# Mutating a nanobody against AF_1724

The target was the uncharacterized protein AF_1724 from Archaeoglobus fulgidus.

Target sequence: MEEKFRNCILGLAVGDALGMPVEGLSIENIRQLYGEVRDFLPSPYGDLNAGEWTDDTEQMVVLAESILETVYFDPENFAERLKRWFLETNSRRIGPSSTKAISNLMRGVHWTRAGVFSDTCGAAMRVAPIGLVYHFSLNLVERYAEISARVTHTGTAAIGGAVAVAVAIACNVLDFSDEEMLEEVLRRVEAYDNLLAEKIRYANEISDRDVEYAVEKLGNSISSLDVVPMAFYSYFAGKDFEESLIKAVNAGGDADSIAAICGAIKGAKGFAIPERWLEGLKDREFLEELATKLYELHMRIVKLT

Starting nanobody, numbered sequentially along the chain: QVQLQESGGGLVQAGGSLRLSCAASGYIDPSDGMGWYRQAPGKEREFVAAITSTGDTPYADSVKGRFTISRDNAKNTVYLQMNSLKPEDTAVYYCAAFYYEMYTYTKYWGQGTQVTVSS

Predicted structure:
């Protein structure tokens, strides 16, 4: 169990760092510039070195630290921590919907009203700690994922995407089969956004097709309607962690979010992360310690209930 | 278009005080915040203090209790009162204005003012 927590957190950060250099590029642009991305690269914009991660991992850390402090999810605490992060981060890669929502929080708008009507994937990309800590109750995972999304996003696909990712992680920690996990995800996501549920189902159905086909059918924009199904496609299409992450990164578009989510779900299943990626990952020891703290928190909560 | 000009930097002995000022020319929406950042040689720029539109004043842990941020809206100016200065406070101090437009978050930066704290 603790290894699954570690591989989920590290897998998210690895995916983020792998996708970071090609964020916003088409598959064709990636091929022309890099061929196939298989390892960490520096940013072409000079803002990040090879193995460094972005706002995806940073916001996941913010959420993790919030629940480590409050034990149960507290949206007011999370909103306060997002504001502090917004002031302190050096990231130039904050998503537009997160930017608007956190600016609303900074202006004193209550977290219940600060979220923007948007389907961008910012809620889904950070949600992993909820799926890990609360995996003993899929209903609680769903509720906390939804509330955590609403702090910044009120779009139905954004909320449904956060639920999908958190539930998939929880199912994988519980050793569900891929079929059982998908069934549980689809049943819950349908209540939020039916098109998202249909695209996640289709991502599984086309898992034997190549990445170009998947991007054509599912999309690779920053929308949860694209990112989340593409992450599920990548999860199903790869036989191991490495193959899944290479497919996710080379999808292009919002590649860091696709790969971060894929890495989180694949890591939660217990797939081993290639050591060469762990050796190159910025702040690996910090992320490992974070995962251990989340596991210890989970064990504390289960003992009290 | 906002232009920010810092002043009040200089050389001071450890334990001393300085007051930094940042005057803004152009329009700053009062509902946005302003803040101070610093960059020591060989280090990344780091957060020092901010004053938000709600009047909250978050501080970096390293300066809590020693530094005070304040704002004079009539003069369109933000101040940083720095007391009990330490050699590790030596840095270029940058004023920032936080600007949000059309889902874009932008920090506008001043040119910076040098603060040197001698032991």
């Amino acid at each position: 169990m603790e290894e699954k927590f570690r591989n989920c957190i590290l897998g998210l950060a690895v995916g983020d760092a792998l996708g970071m250099p090609v964020e916003g590029l088409s598959i064709e642009n990636i091929r022309q510039l890099y061929g196939e991305v298989r390892d960490f690269l520096p940013s072409p914009y000079g803002d990040l070195n090879a193995g460094e991660w972005t706002d995806d991992t940073e916001q996941m850390v913010v959420l993790a630290e919030s629940i480590l402090e409050t034990v149960y999810f507290d949206p007011e605490n999370f909103a306060e921590r997002l504001k502090r992060w917004f002031l302190e981060t050096n990231s130039r890669r904050i998503g537009p919907s997160s930017t608007k929502a956190i600016s609303n929080l900074m202006r004193g708008v209550h977290w219940t009203r600060a979220g923007v009507f948007s389907d961008t994937c910012g809620a889904a990309m950070r949600v992993a700690p909820i799926g890990l800590v609360y995996h003993f109750s899929l209903n609680l995972v769903e509720r906390y994922a939804e509330i955590s999304a609403r702090v910044t996003h009120t779009g139905t696909a954004a909320i449904g995407g956060a639920v999908a990712v958190a539930v998939a992680i929880a199912c994988n920690v519980l050793d569900f089969s891929d079929e059982e996990m998908l069934e549980e995800v689809l049943r819950r996501v349908e209540a939020y956004d039916n098109l998202l549920a249909e695209k996640i189902r289709y991502a599984n159905e086309i898992s034997d097709r190549d990445v170009e086909y998947a991007v054509e059918k599912l999309g690779n924009s920053i929308s949860s309607l694209d990112v989340v199904p593409m992450a599920f496609y990548s999860y199903f299409a790869g036989k191991d962690f490495e193959e899944s992450l290479i497919k996710a990164v080379n999808a292009g578009g919002d590649a860091d979010s696709i790969a971060a989510i894929c890495g989180a779900i694949k890591g939660a299943k217990g797939f081993a992360i290639p050591e060469r990626w762990l050796e190159g990952l910025k702040d690996r020891e910090f992320l490992e310690e974070l995962a251990t703290k989340l596991y210890e928190l989970h064990m504390r909560i289960v003992k009290l209930t | 278009q906002v232009q920010l000009q810092e002043s009040g930097g200089g050389l001071v002995q450890a334990g001393g005080s300085l007051r930094l000022s940042c005057a803004a020319s152009g329009y700053i929406d009062p509902s946005d915040g302003m803040g101070w950042y610093r960059q020591a040689p060989g280090k990344e720029r780091e957060f020092v203090a901010a004053i938000t539109s709600t009047g909250d004043t978050p501080y970096a842990d390293s300066v809590k209790g020693r530094f005070t941020i304040s704002r004079d809206n009539a003069k369109n100016t933000v101040y940083l009162q720095m007391n009990s200065l330490k050699p590790e406070d030596t840095a270029v101090y940058y004023c920032a204005a936080f600007y949000y437009e059309m889902y874009t978050y932008t920090k506008y930066w001043g040119q910076g003012t040098q603060v040197t704290v001698s032991s």

Every structure and binding outcome described here was predicted by computation, and none was measured in an assay.

## Step 1: D32Y, G33S and T52W

The starting nanobody served as the first reference. In its CDR1, D32 formed a salt bridge with target R107, while G33 had no consistent partner. T52, in CDR2, grazed target M106.

It would seem that D32Y, G33S and T52W left predicted affinity lower, so the reference stayed. The variant had no reliable pose. Removing a charge pair while adding two large rings may have spoiled the fit, but no single mutation could be blamed.

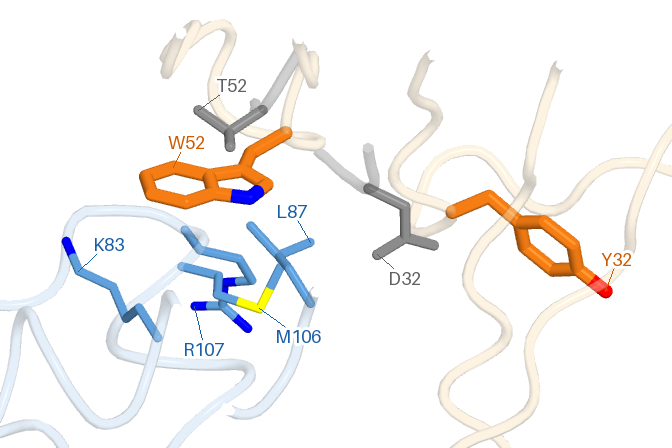
T52W and D32Y, with old side chains in gray, new ones in orange, and target K83, L87, M106 and R107 in blue. Dashes in these pictures mark polar contacts in a single prediction; the text counts only contacts that most of the models share.

## Step 2: G33F, A50W and S53W

Three small binder residues became aromatic. G33 had no steady contact, A50 rested against target L87, and S53 brushed target M106 and R107.

With G33F, A50W and S53W in place, computed affinity worsened, and the set was dropped. The binder could not be placed with confidence. Possibly the rings needed more room than this surface offered.

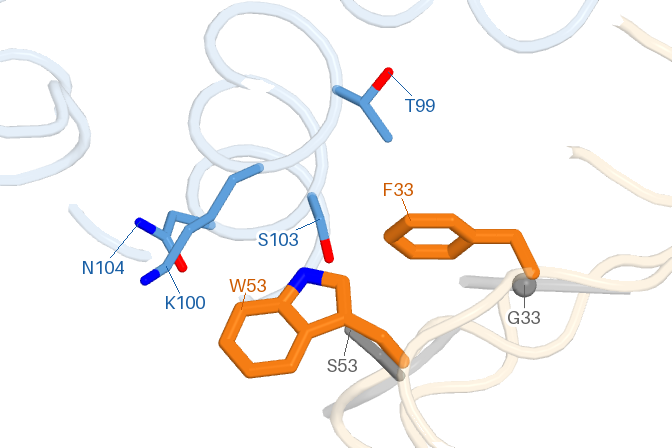
S53W and G33F, with the old binder laid onto the new pose, beside target T99, K100, S103 and N104.

## Step 3: S31A, Y100E and T104A

Binder Y100, in CDR3, lay against target K100, S103 and R107. S31 in CDR1 and T104 in CDR3 made only glancing contact with target R107 and T99, respectively.

Swapping in S31A, Y100E and T104A was predicted to make a weaker binder, and the reference held. No dependable pose emerged. Glutamate might seem a natural partner for lysine and arginine, but any attraction may have been outweighed by the lost ring or the two alanine mutations.

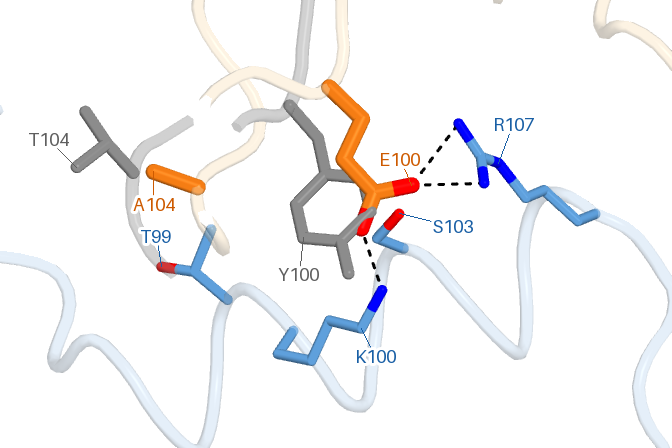
Y100E and T104A with target T99, K100, S103 and R107.

## Step 4: P30D, G33A and M102G

None of these binder residues touched the target consistently. P30 and G33 sat in CDR1, and M102 in CDR3.

For P30D, G33A and M102G, the predicted binding verdict was strongly favorable, and this variant became the reference.

D30 made a backbone hydrogen bond to target R107, A33 lightly touched target L87 and M106, and G102 had no steady partner. The unchanged binder D32 gained a hydrogen bond to target S103 and packing against M106 and R107. Binder K64 no longer sat near the like charge of target R84, although binder T54 and P58 lost their packing on target R107 and L87.

Proline restricts a backbone and glycine loosens it, so these swaps may have let CDR1 settle more snugly. Their individual contributions were not separated.

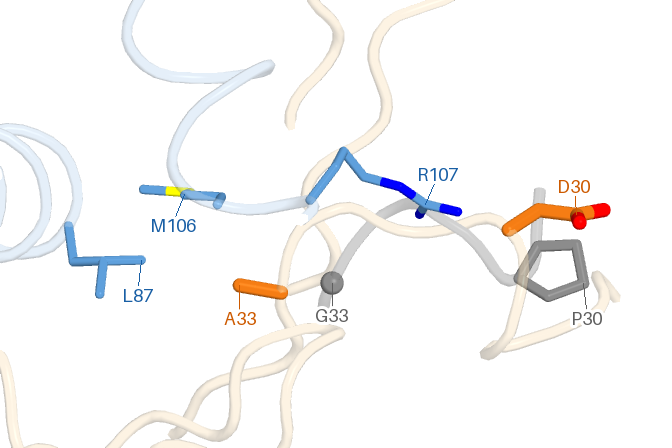
P30D and G33A with target L87, M106 and R107.

## Step 5: K107D

This mutation reversed the charge of binder K107, a framework residue that only skimmed target F86 and T89.

K107D was evaluated for its effect on binding, and the computed call was strongly unfavorable. It was discarded, having given no trustworthy pose. Repulsion from an acidic target residue such as E88 was conceivable, but the lysine's faint contacts did not explain so large a drop.

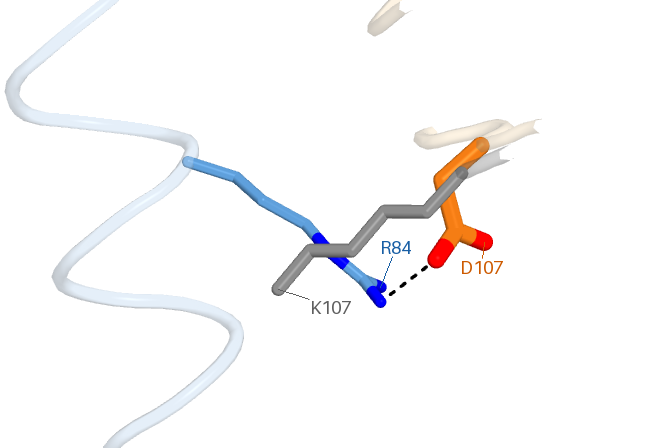
K107D, with the old binder laid onto the new pose, and target R84.

## Step 6: K107S

The same binder lysine, at the edge of target F86 and T89, became a small, neutral serine.

The K107S mutation compromised predicted affinity, so lysine stayed. S107 had no steady contact, binder Y105 lost its packing on target S103, and binder K64 again approached target R84. The cost may have come indirectly, through a shift in how the binder sat.

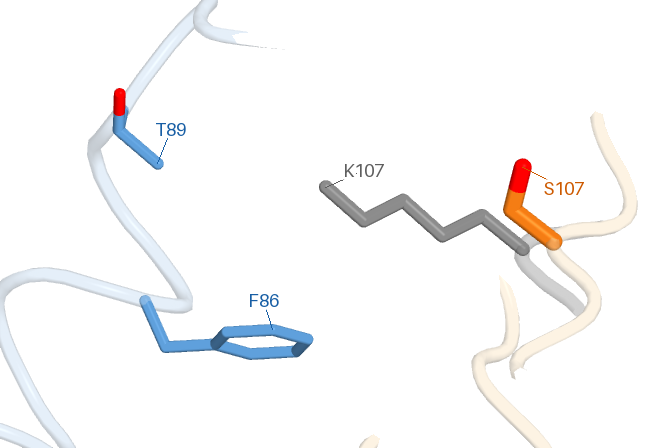
K107S with target F86 and T89.

## Step 7: Y105T

Binder Y105, in CDR3, spread its large side chain across target F86, T99 and S103.

Y105T appeared to leave modelled affinity higher, and it joined the reference. T105 kept only the contact with target F86, but binder F98 now packed against that ring too. The compact threonine may have made room for this aromatic pairing, a plausible reason why a residue touching less of the target did better.

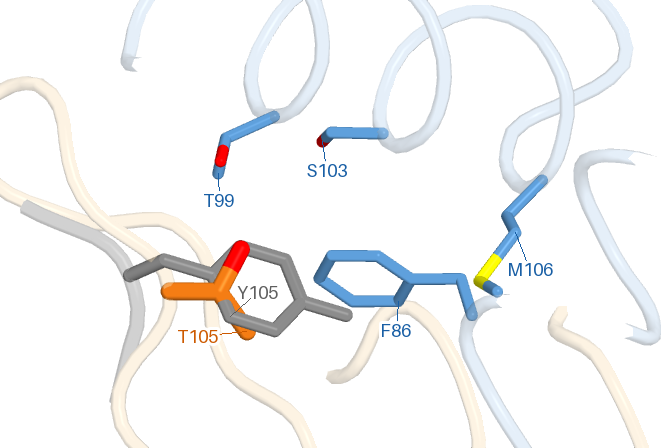
Y105T with target F86, T99, S103 and M106.

## Step 8: Y100V and T104L

Two CDR3 residues became aliphatic. Binder Y100 had leaned on target T99, K100 and S103, while T104 just reached target T99.

With Y100V and T104L, expected affinity worsened sharply, and neither was kept. There was no reliable pose to inspect. Both mutations removed a hydroxyl beside a polar patch of the target, which may have mattered, though either could have caused most of the loss.

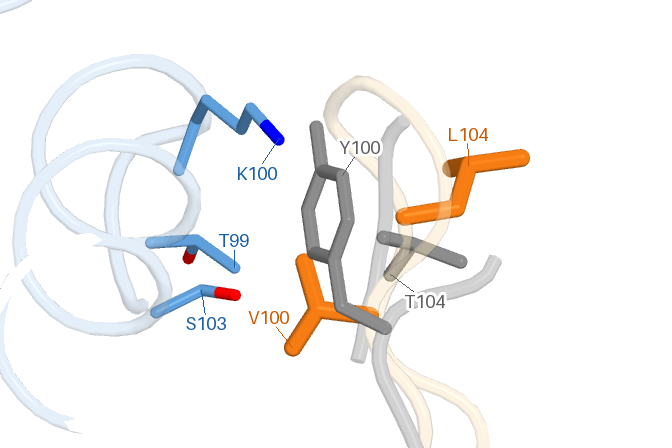
Y100V and T104L with target T99, K100 and S103.

## Step 9: S53Q and Y100Q

Binder S53 hydrogen-bonded to the backbone of target M106 and packed against R107. Binder Y100 still covered target T99, K100 and S103.

Swapping in S53Q and Y100Q was predicted to leave a much weaker binder, so the reference stood.

Q53 hydrogen-bonded to target R107, and Q100 to target K100, S103 and N104. Meanwhile, the bond to the target M106 backbone disappeared, binder T105 left target F86, and binder K64 neared target R84. The new bonds may have repaid little of this, since exposed polar groups already bond well with water.

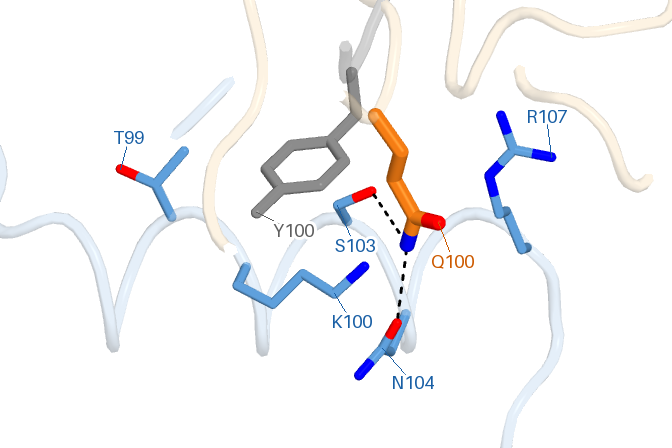
Y100Q with target T99, K100, S103, N104 and R107.

## Step 10: D32Y and Y100F

Binder D32 hydrogen-bonded to target S103 and nestled against M106 and R107. Binder Y100 met the same helix at target T99, K100 and S103.

For D32Y with Y100F, the computed verdict was strongly unfavorable, and both were set aside.

Y32 had no steady contact, and F100 shifted to target F86, S103 and M106, with a backbone hydrogen bond to R107. Binder D30, S31 and S53 all lost hydrogen bonds to the target. A tyrosine too bulky for position 32 would fit both this result and step 1, though D32Y was never tested alone.

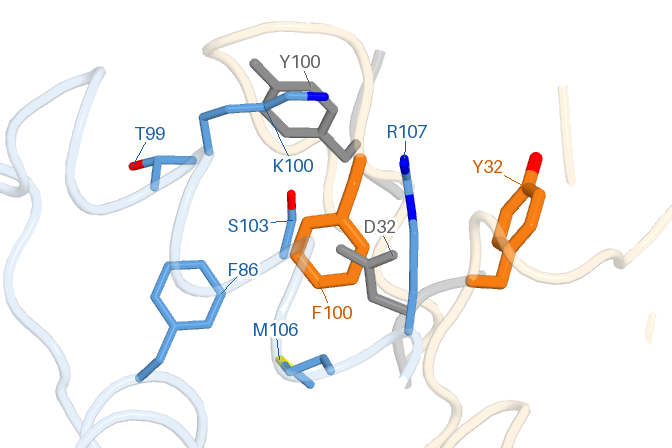
Y100F and D32Y with target F86, T99, K100, S103, M106 and R107.

## Step 11: P58Y and Y100T

Binder P58, in CDR2, rested on target R84, and binder Y100 lay along target T99, K100 and S103.

P58Y and Y100T were evaluated together, and the predicted effect on binding was favorable. The pair entered the reference.

Y58 hydrogen-bonded to target E80 and K83 and packed against K83, R84 and L87. T100 retained only target S103, while binder D61 gained a salt bridge to target R84. Tyrosine suits such a helix face, since its ring can lie on long side chains while its hydroxyl meets their charged tips. That made Y58 a plausible source of the gain, although no variant isolated it.

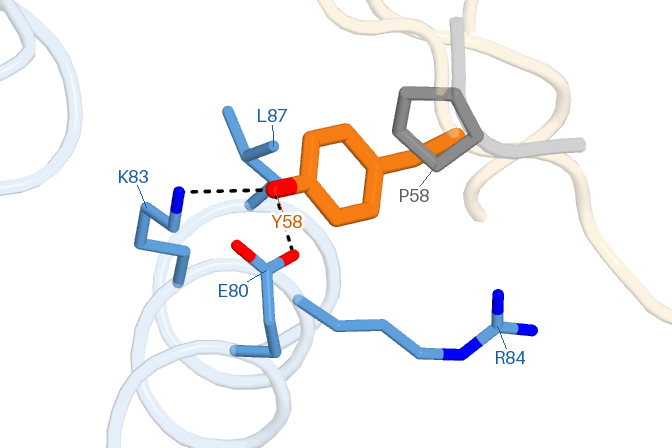
P58Y with target E80, K83, R84 and L87.

## Step 12: S31W and D32L

Binder S31 scarcely reached target R107. Binder D32 held a salt bridge to that arginine, hydrogen-bonded to target S103, and packed against S103 and M106.

The S31W and D32L mutations spared predicted affinity, leaving it about level, and were not carried forward. W31 found no steady partner, while L32 packed against target S103, M106 and R107. Hydrogen bonds elsewhere were both lost and gained. Leucine is much closer to aspartate in shape than tyrosine is, so fit may have mattered as much as charge here.

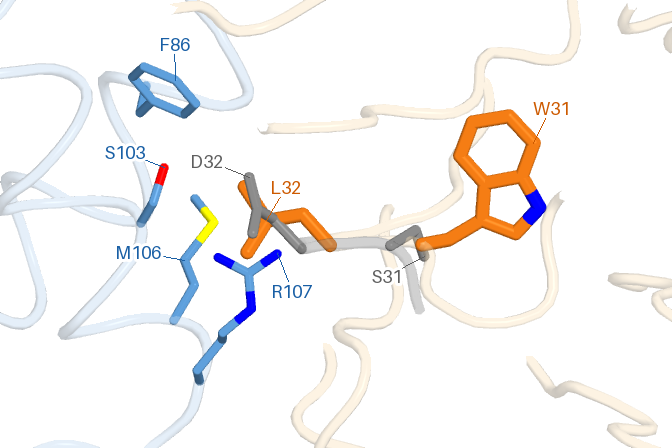
D32L and S31W with target F86, S103, M106 and R107.

## Step 13: K107T

In this reference, the binder's framework K107 made only slight contact with target T89 and S91.

K107T seemed to leave computed affinity about where it was, and the reference was retained. T107 had no consistent contact. Positive charge was therefore apparently dispensable in this background. The contrast with serine could have reflected either threonine's branched shape or the mutations adopted in between.

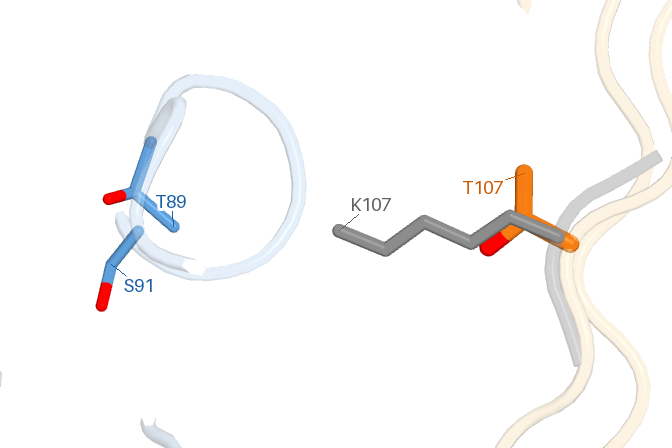
K107T with target T89 and S91.

## Step 14: T100N

Binder T100, which sat against target S103, became another small polar residue.

With T100N, predicted affinity was roughly maintained, and threonine stayed. N100 kept the packing and added a hydrogen bond to target S103. That bond probably did little more than replace one with water.

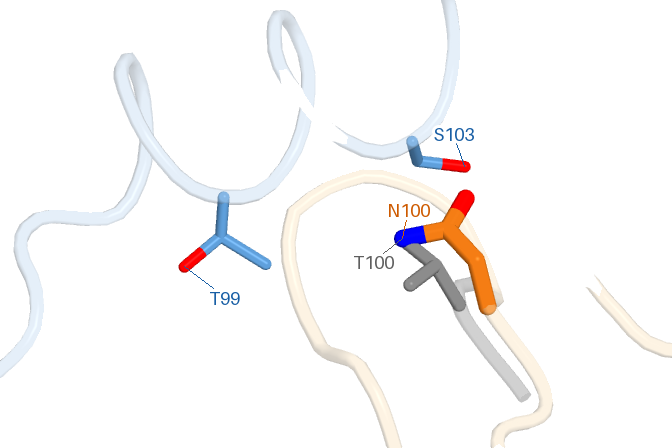
T100N with target T99 and S103.

## What the predictions favor

The best design came from step 11 and carried P30D, G33A, P58Y, Y100T, M102G and Y105T. It had a confidently modelled interface and ranked far above the start in predicted binding.

Its sequence: QVQLQESGGGLVQAGGSLRLSCAASGYIDDSDAMGWYRQAPGKEREFVAAITSTGDTYYADSVKGRFTISRDNAKNTVYLQMNSLKPEDTAVYYCAAFYTEGYTTTKYWGQGTQVTVSS

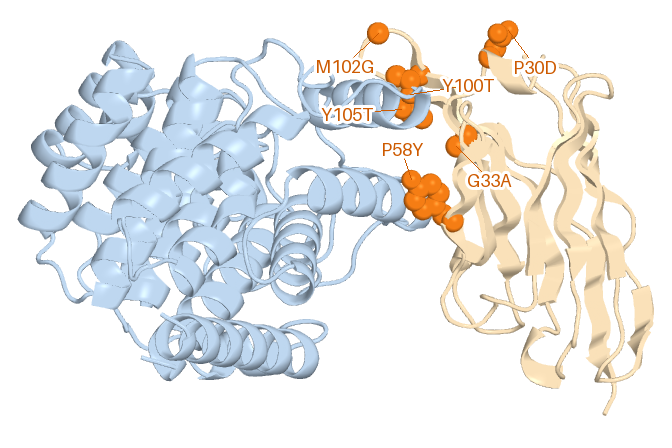
The whole final complex, with the target in pale blue, the binder in pale orange, and side chains that differ from the start as orange spheres.

The predictions favored a binder that covered target F86 and L87 with nonpolar surface. Binder F47, A50, Y58 and F98 surrounded L87, while F98 and T105 met F86, where threonine outperformed tyrosine at binder position 105. Beside this patch, binder Y58 offered a ring and hydroxyl to target E80, K83 and R84, and binder D61 supplied an opposite charge for R84.

On the other target helix, S103, M106 and R107 suited a modestly sized residue at binder position 32, either aspartate or, alongside S31W, leucine. Binder D30 and S53 added hydrogen bonds involving the backbone, and binder Y103 lay on target P96, K100 and V116. Small polar threonine and asparagine served about equally at binder position 100.

The predictions disfavored aspartate at binder position 107 and, less strongly, serine. They also went against combinations that put tyrosine at binder position 32, crowded positions 33, 50, 52 or 53 with aromatics, or replaced Y100 together with T104 or S53. Extra hydrogen bonds alone were a poor guide to better predicted binding.